Engineer: The site on this DUF1934 domain-containing protein from Clostridia combines a strand edge, lined with charged side chains, and a hydrophobic surface. A binder has to satisfy the backbone hydrogen bonds of one while covering the other.

The target is: MDMKRVLISIEGTQQNPDGEDSRIEFVTDGLFHFKNGEGGFSYMESELTGMEGTKTSFTVSPLGVIMTREGSLNSRMIFEQGKKHNFLYETPFGSTTMGVNTRSVMVDLDENGGDMEIDYVVDFQHSVVGHNLFKINVREQRDDIGCQI

The starting minibinder is: GKSIRARIKNTKDGVVIYDLDKDEEITEEEFIEKFKKFVKSIVEDFLDELEESGIELSEAEQILYILIKYGFFFLLFLGLAFAKEVAEVVKERR

In silico complex, binder last:
């Protein structure tokens, strides 16, 4: 499997009913492979996120998207349009089961990168605690420092 | 406020942070200060609501429930950094 070096942009927006939405755009180097409607991308977390030594991966298929973390933090979240999937939310202060209800998954990727979006709702004990939108862009990374254009 | 809006570029060229409210680049130290104020505001509001409810929770449970309500979004970006700061604020309030 040939992995391509890419720049990954992940924009997350969380709706806040009591105020302004929070919005984090994270841009990092990563690895990408995509062929025949299947593939994904991955990147290493850093001390800035508090997850140094963790690899975050997004696995993409026609069925949906699976996000995994492996290393200092381990987790697995399944985003399948129109479905609810539970996951174990583990923290140093305890763990609990939470639900992810995926409203839509849009994938526009090819061998060279592209875009995808994940719109989902998170619940805890039958109550909605979050409504999040991920907008993701993957593009080839130029290694030439002197690039102009 | 009770929101945070930032662009964090963490690449082989280093870390650059952009404050989306001010439309300008800021230092890591400035971002950390803003982040701590944001977390303090959230934690204090949650703990005030908890007191009004009359429900008693251990310190660990307080931290966990704050992480459930707010931290899930940050799990993708700043999850453990957020968790650490929440814990510090909860412990300081007593």
């Amino acid at each position: 499997m040939d992995m391509k070096r890419v720049l990954i942009s992940i924009e997350g927006t969380q709706q806040n009913p009591d105020g302004e939405d929070s919005r984090i755009e994270f841009v990092t180097d990563g690895l990408f492979h995509f062929k025949n409607g299947e593939g994904g991308f991955s990147y290493m977390e850093s001390e800035l996120t508090g997850m140094e030594g963790t690899k975050t991966s997004f696995t993409v298929s026609p069925l949906g998207v699976i996000m995994t973390r492996e290393g200092s933090l381990n987790s697995r979240m399944i985003f399948e349009q129109g479905k609810k999937h539970n996951f174990l939310y583990e923290t140093p202060f305890g763990s609990t089961t939470m639900g992810v209800n995926t409203r839509s998954v849009m994938v526009d990727l090819d061998e060279n990168g592209g875009d995808m979006e994940i719109d989902y709702v998170v619940d805890f004990q039958h109550s909605v605690v979050g409504h999040n939108l991920f907008k993701i862009n993957v593009r080839e990374q130029r290694d030439d420092i002197g690039c102009q254009i | 406020g009770k929101s945070i809006r930032a662009r964090i570029k963490n690449t082989k060229d280093g870390v650059v942070i952009y404050d989306l409210d001010k439309d300008e680049e800021i230092t890591e130290e400035e971002f950390i200060e803003k982040f701590k104020k944001f977390v303090k505001s959230i934690v204090e509001d949650f703990l005030d609501e908890l007191e009004e409810s009359g429900i008693e929770l251990s310190e660990a449970e307080q931290i966990l429930y704050i992480l459930i309500k707010y931290g899930f979004f940050f799990l993708l970006f700043l999850g453990l950094a957020f968790a650490k700061e929440v814990a510090e604020v909860v412990k300081e309030r007593r």

Analyst: All structures and binding outcomes here are computed, not measured. The binder's first strand pairs with target R23, E25 and V27, while its second helix lies against target aromatics including Y89, F124 and F134. Each variant is compared with the template, the best design so far.

Engineer: What do S3T and V15I do?

Analyst: Predicted binding is about the same. In a binder loop, T3 keeps serine's contact with target E20 and adds its neighbor D21. On the second strand, I15 loses valine's marginal contact with target L48. The template stays.

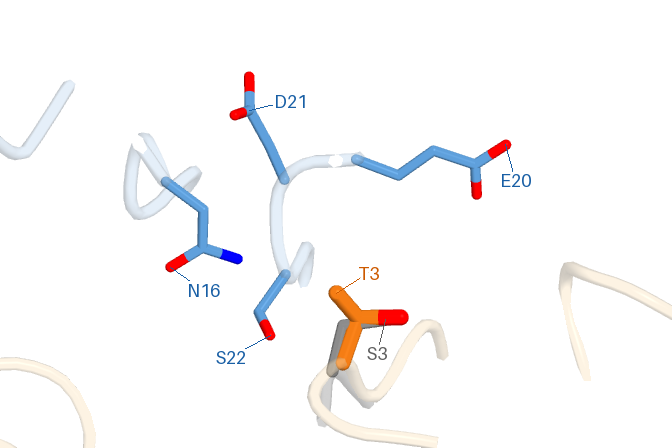
S3T near target E20 and D21, with the old side chain gray, the new one orange and target residues blue. Dashes in these pictures mark polar contacts in a single prediction; the description keeps to bonds found in a majority of the models.

Engineer: And R5K with F77Q?

Analyst: This pair is predicted to improve binding. On the first strand, R5 sits near the like charge of target R23, whereas K5 forms a salt bridge with target E20. On the second helix, Q77 gives up phenylalanine's contacts with target I10, G12 and F26 but hydrogen-bonds to the target I24 backbone. Either could be responsible, and both enter the template.

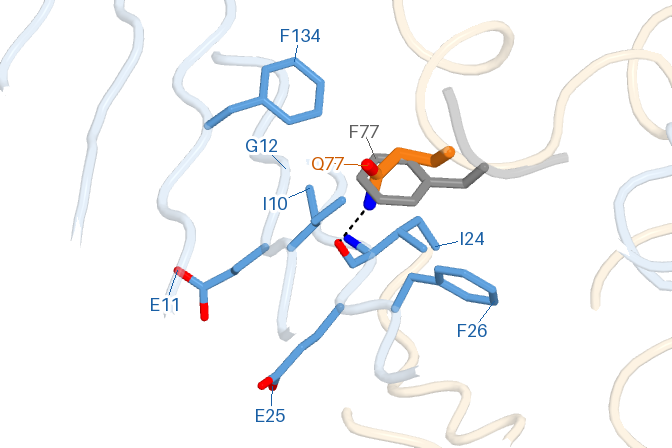
F77Q beside target I24, F26 and F134.

Engineer: What about K5I and L64T?

Analyst: Predicted binding is weaker. I5 rests against target R23 but cannot form the salt bridge. On the second helix, T64 loses leucine's contact with target G94 and only grazes target F93. Both losses plausibly matter, and neither substitution is kept.

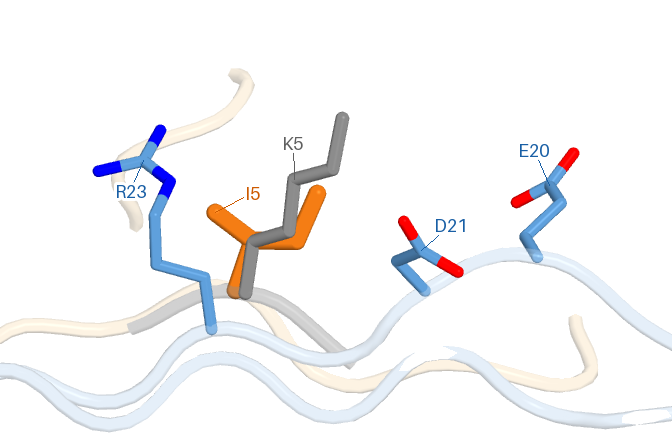
K5I near target E20, D21 and R23.

Engineer: How do I4M and T11S fare?

Analyst: They leave predicted binding essentially unchanged, so the template stands. Binder position 4 bonds to target S22 and R23 through its backbone, which methionine preserves. Farther along that strand, S11 loses most of threonine's packing against target T28 and D29.

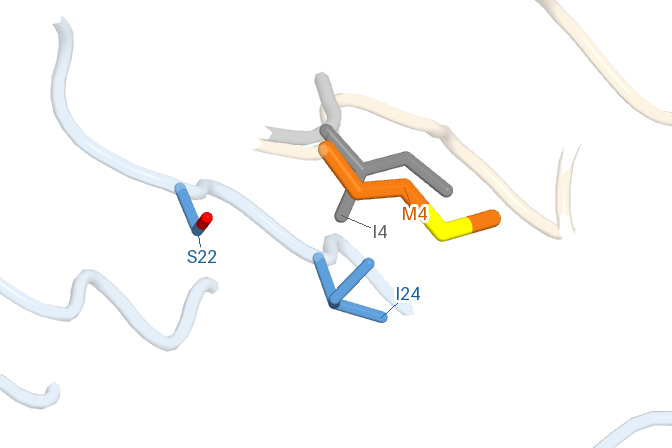
I4M beside target S22 and I24.

Engineer: Suppose D13K, L67V, G79R and A87F come together.

Analyst: They are predicted to destabilize the complex and are dropped. Replacing a loop glycine that hardly meets the target, R79 reaches target Y89 but approaches target R69, suggesting repulsion. V67 loses leucine's contact with target T91. Binder position 87 still touches target F93, and position 13 still has no steady partner. The pose also shifts, which makes blame hard to assign.

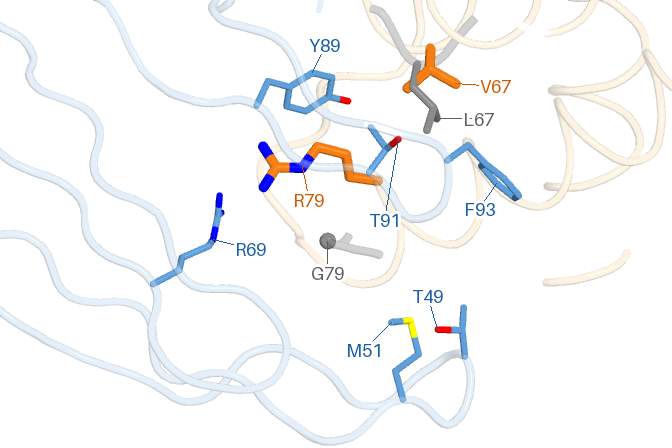
L67V and G79R with target R69, Y89 and T91.

Engineer: What happens with F72P and L75V in the second helix?

Analyst: No clear change in binding is predicted. Proline trades phenylalanine's contacts with target M77, F87, V100 and Y120 for target Y89 and M98. V75 loses leucine's packing against target Y89 but retains the backbone hydrogen bond to target R69. Gains and losses may cancel, and the template stays.

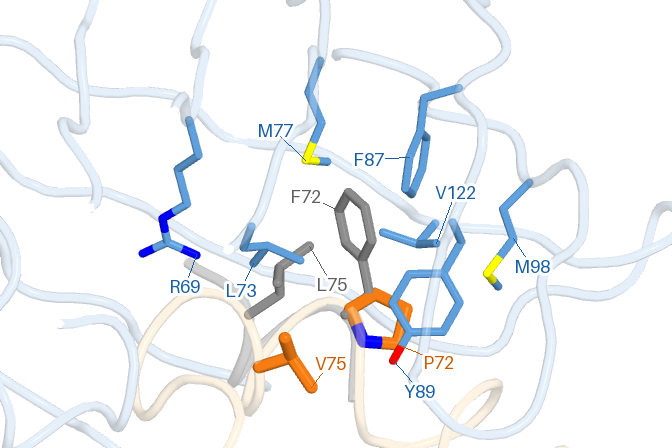
F72P and L75V among target R69, Y89, M98 and V122.

Engineer: And S3N, T11H, L20E and G71M?

Analyst: That set is expected to hurt and is not kept. Several contacts look favorable: N3 adds hydrogen bonds to target E20 and D21, binder E20 gains a salt bridge to target R23, and M71 packs against target Y89, M98 and V122 where glycine offers little. However, H11 leaves target T28 and D29 for target L7, and binder K12 loses its backbone bond to target D29. Disturbing this end of the strand may outweigh the gains, though no substitution is isolated.

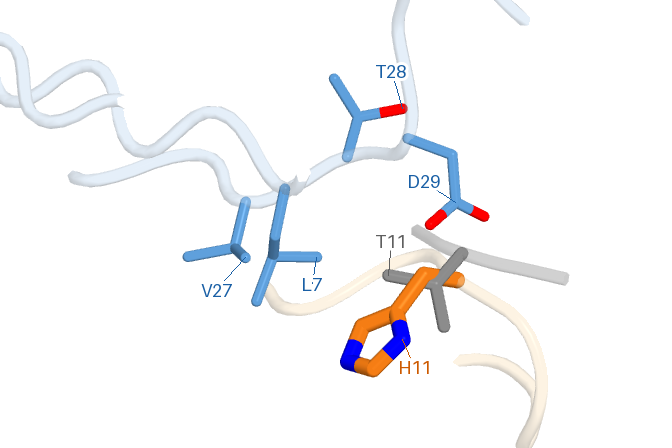
T11H near target L7, T28 and D29.

Engineer: What does I4M do alongside N10V?

Analyst: Predicted binding is stronger, and both join the template. M4 keeps the same backbone bonds. V10 replaces asparagine's hydrogen bond to target S46 with packing, while still touching target F26. Valine favors strands and suits an aromatic neighbor. Since I4M with T11S is neutral, N10V is the likelier contributor.

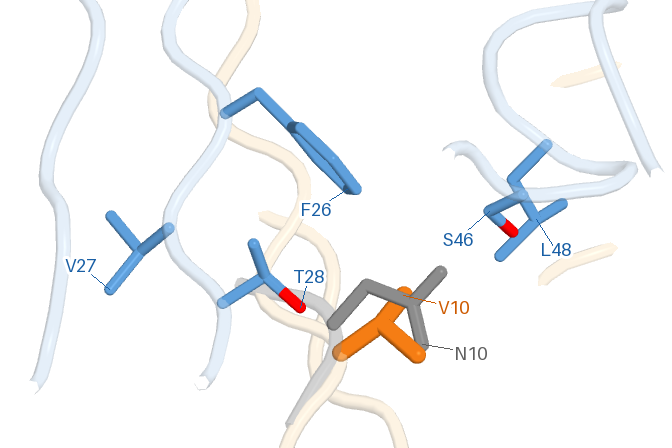
N10V beside target F26, T28 and S46.

Engineer: How about L64F with L76Q?

Analyst: The pair is expected to neither help nor hurt, so the template stands. F64 extends leucine's contact with target G94 across target F93 to T96. Q76 exchanges packing against target M67 for a hydrogen bond to target Y120, perhaps an even trade.

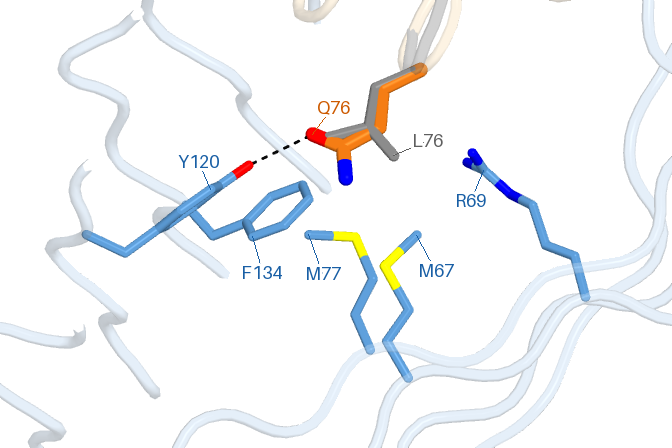
L76Q among target M67, Y120 and F134.

Engineer: What about A6V, A60D, F72P and L76Q?

Analyst: Together they are predicted to stabilize the complex, and all are carried forward. V6 keeps alanine's strand pairing and adds packing against target I24. D60 loses alanine's faint contact with target F93. P72 leaves target M77 and F87 and reaches target V129, while Q76 again bonds to target Y120. F72P and L76Q each appear in neutral variants, so the gain may come from V6's nonpolar contact or from the combination.

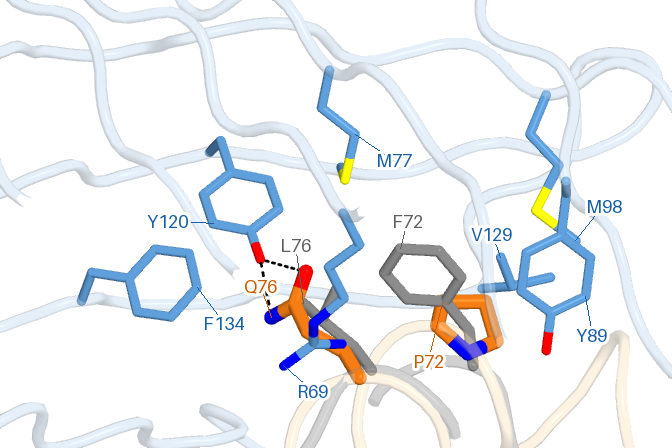
F72P and L76Q with target Y89, Y120, V129 and F134.

Engineer: And S3I, M4K, P72L and G79W?

Analyst: Predicted binding is far weaker, so none is kept. I3 loses serine's hydrogen bond to target E20, although K4 gains a salt bridge there. L72 swaps target M98 and V129 for target F87, and W79 inserts a large ring against target L73, Y89, T91 and P92. Meanwhile, binder F73 loses target S22 and I24, and Q77 loses its bond to the target backbone. The added bulk may push the helix off those partners.

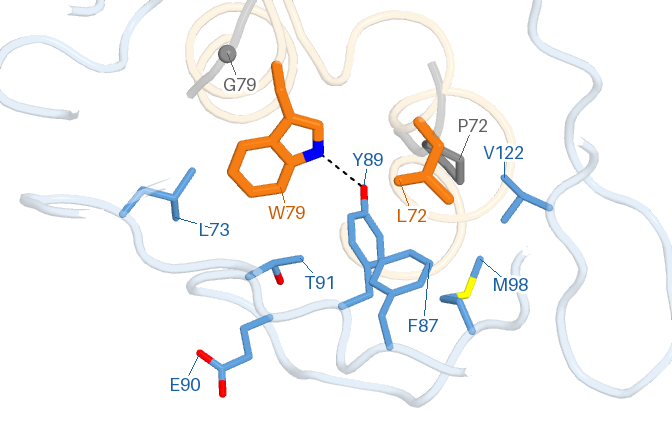
P72L and G79W among target L73, F87, Y89 and T91.

Engineer: What comes of V15I with L64F?

Analyst: Predicted binding holds level, and the template is retained. I15 reaches target L48, where valine has no steady contact, and F64 again spreads over target F93 to T96. Binder V10 loses target F26, which may offset the additions.

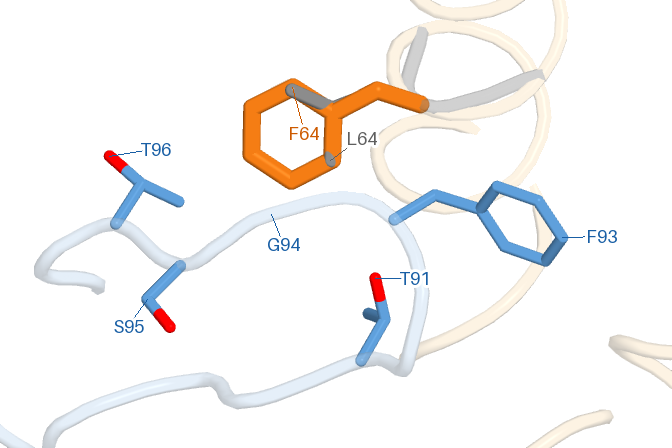
L64F against target F93, G94, S95 and T96.

Engineer: And G1S with I17V?

Analyst: They make no appreciable difference to predicted binding and are left out. Neither residue at binder position 1 engages the target steadily, and either side chain at position 17, on the second strand, only brushes target L48.

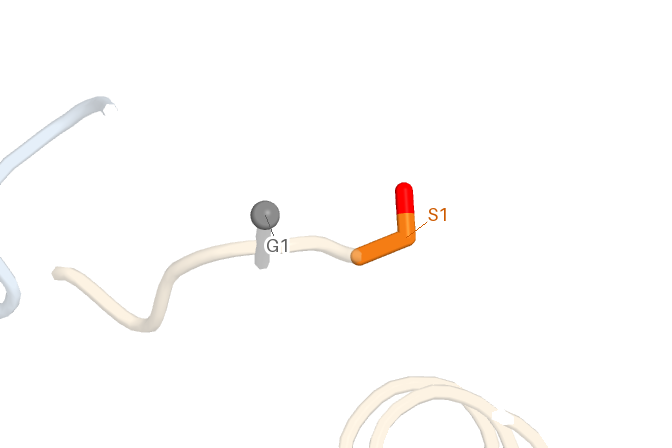
G1S, with the old binder laid onto the new pose and no target residue close enough to draw.

Engineer: How do S3T and F74Y compare?

Analyst: The complex is predicted to be about as stable, so the template stays. T3 loses serine's hydrogen bond to target E20 but also touches target D21 and S22. Y74 keeps phenylalanine's packing against target S22 and I24 and adds a hydrogen bond to that serine, which may merely replace one to water.

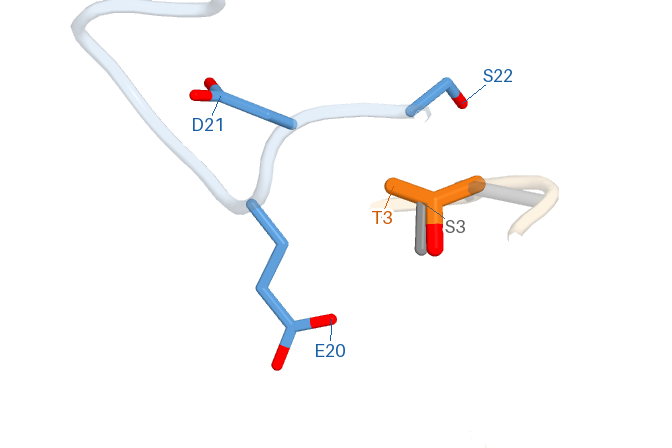
S3T beside target E20, D21 and S22.

Engineer: What about S3T with L64F?

Analyst: Predicted binding again shows little change, and neither is adopted. T3 trades the hydrogen bond to target E20 for contact with target D21, and F64 covers more of the stretch around target G94 than leucine does. The broader contact brings no evident benefit.

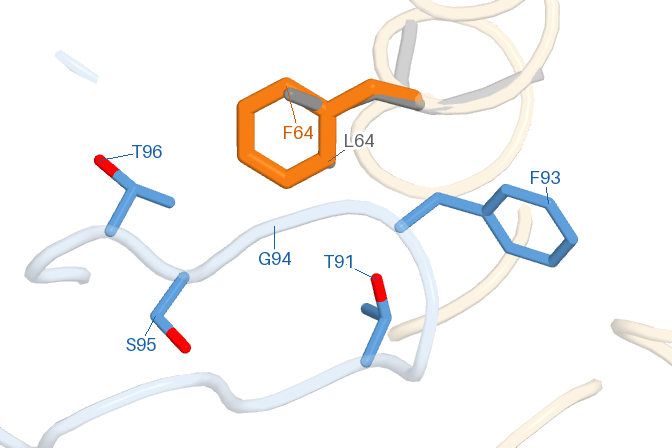
L64F near target T91 and F93 to T96.

Engineer: Which design is best overall?

Analyst: The template carrying I4M, R5K, A6V, N10V, A60D, F72P, L76Q and F77Q. Its predicted binding is far stronger than the starting design's, and its interface is modelled with confidence.

Its sequence is: GKSMKVRIKVTKDGVVIYDLDKDEEITEEEFIEKFKKFVKSIVEDFLDELEESGIELSEDEQILYILIKYGPFFLQQLGLAFAKEVAEVVKERR

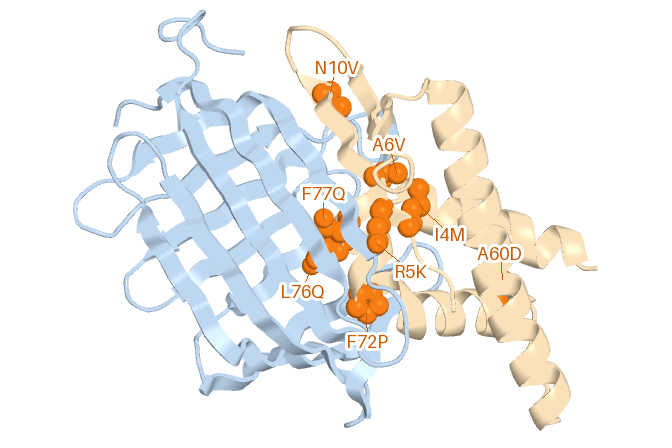
The final complex, with the target pale blue, the binder pale orange and side chains that differ from the start as orange spheres.

Engineer: So what does this target want from a binder?

Analyst: The predictions favor a strand paired along target R23 to V27, with compact nonpolar side chains at binder positions 6 and 10 and a salt bridge from R7 to target E25. On the second helix, they favor nonpolar I68 and P72 near target M98, aromatic F73 against target G12 and I24, and glutamines at 76 and 77 bonding to target Y120 and the target I24 backbone. Lysine at binder position 5 is part of an improving pair, though its salt bridge is not a steady feature of the final model.

They disfavor variants that put bulk at binder position 79, disturb the strand's end near target D29, or remove the charge at binder position 5 while shrinking L64. Because the substitutions come in groups, these individual preferences remain inferences.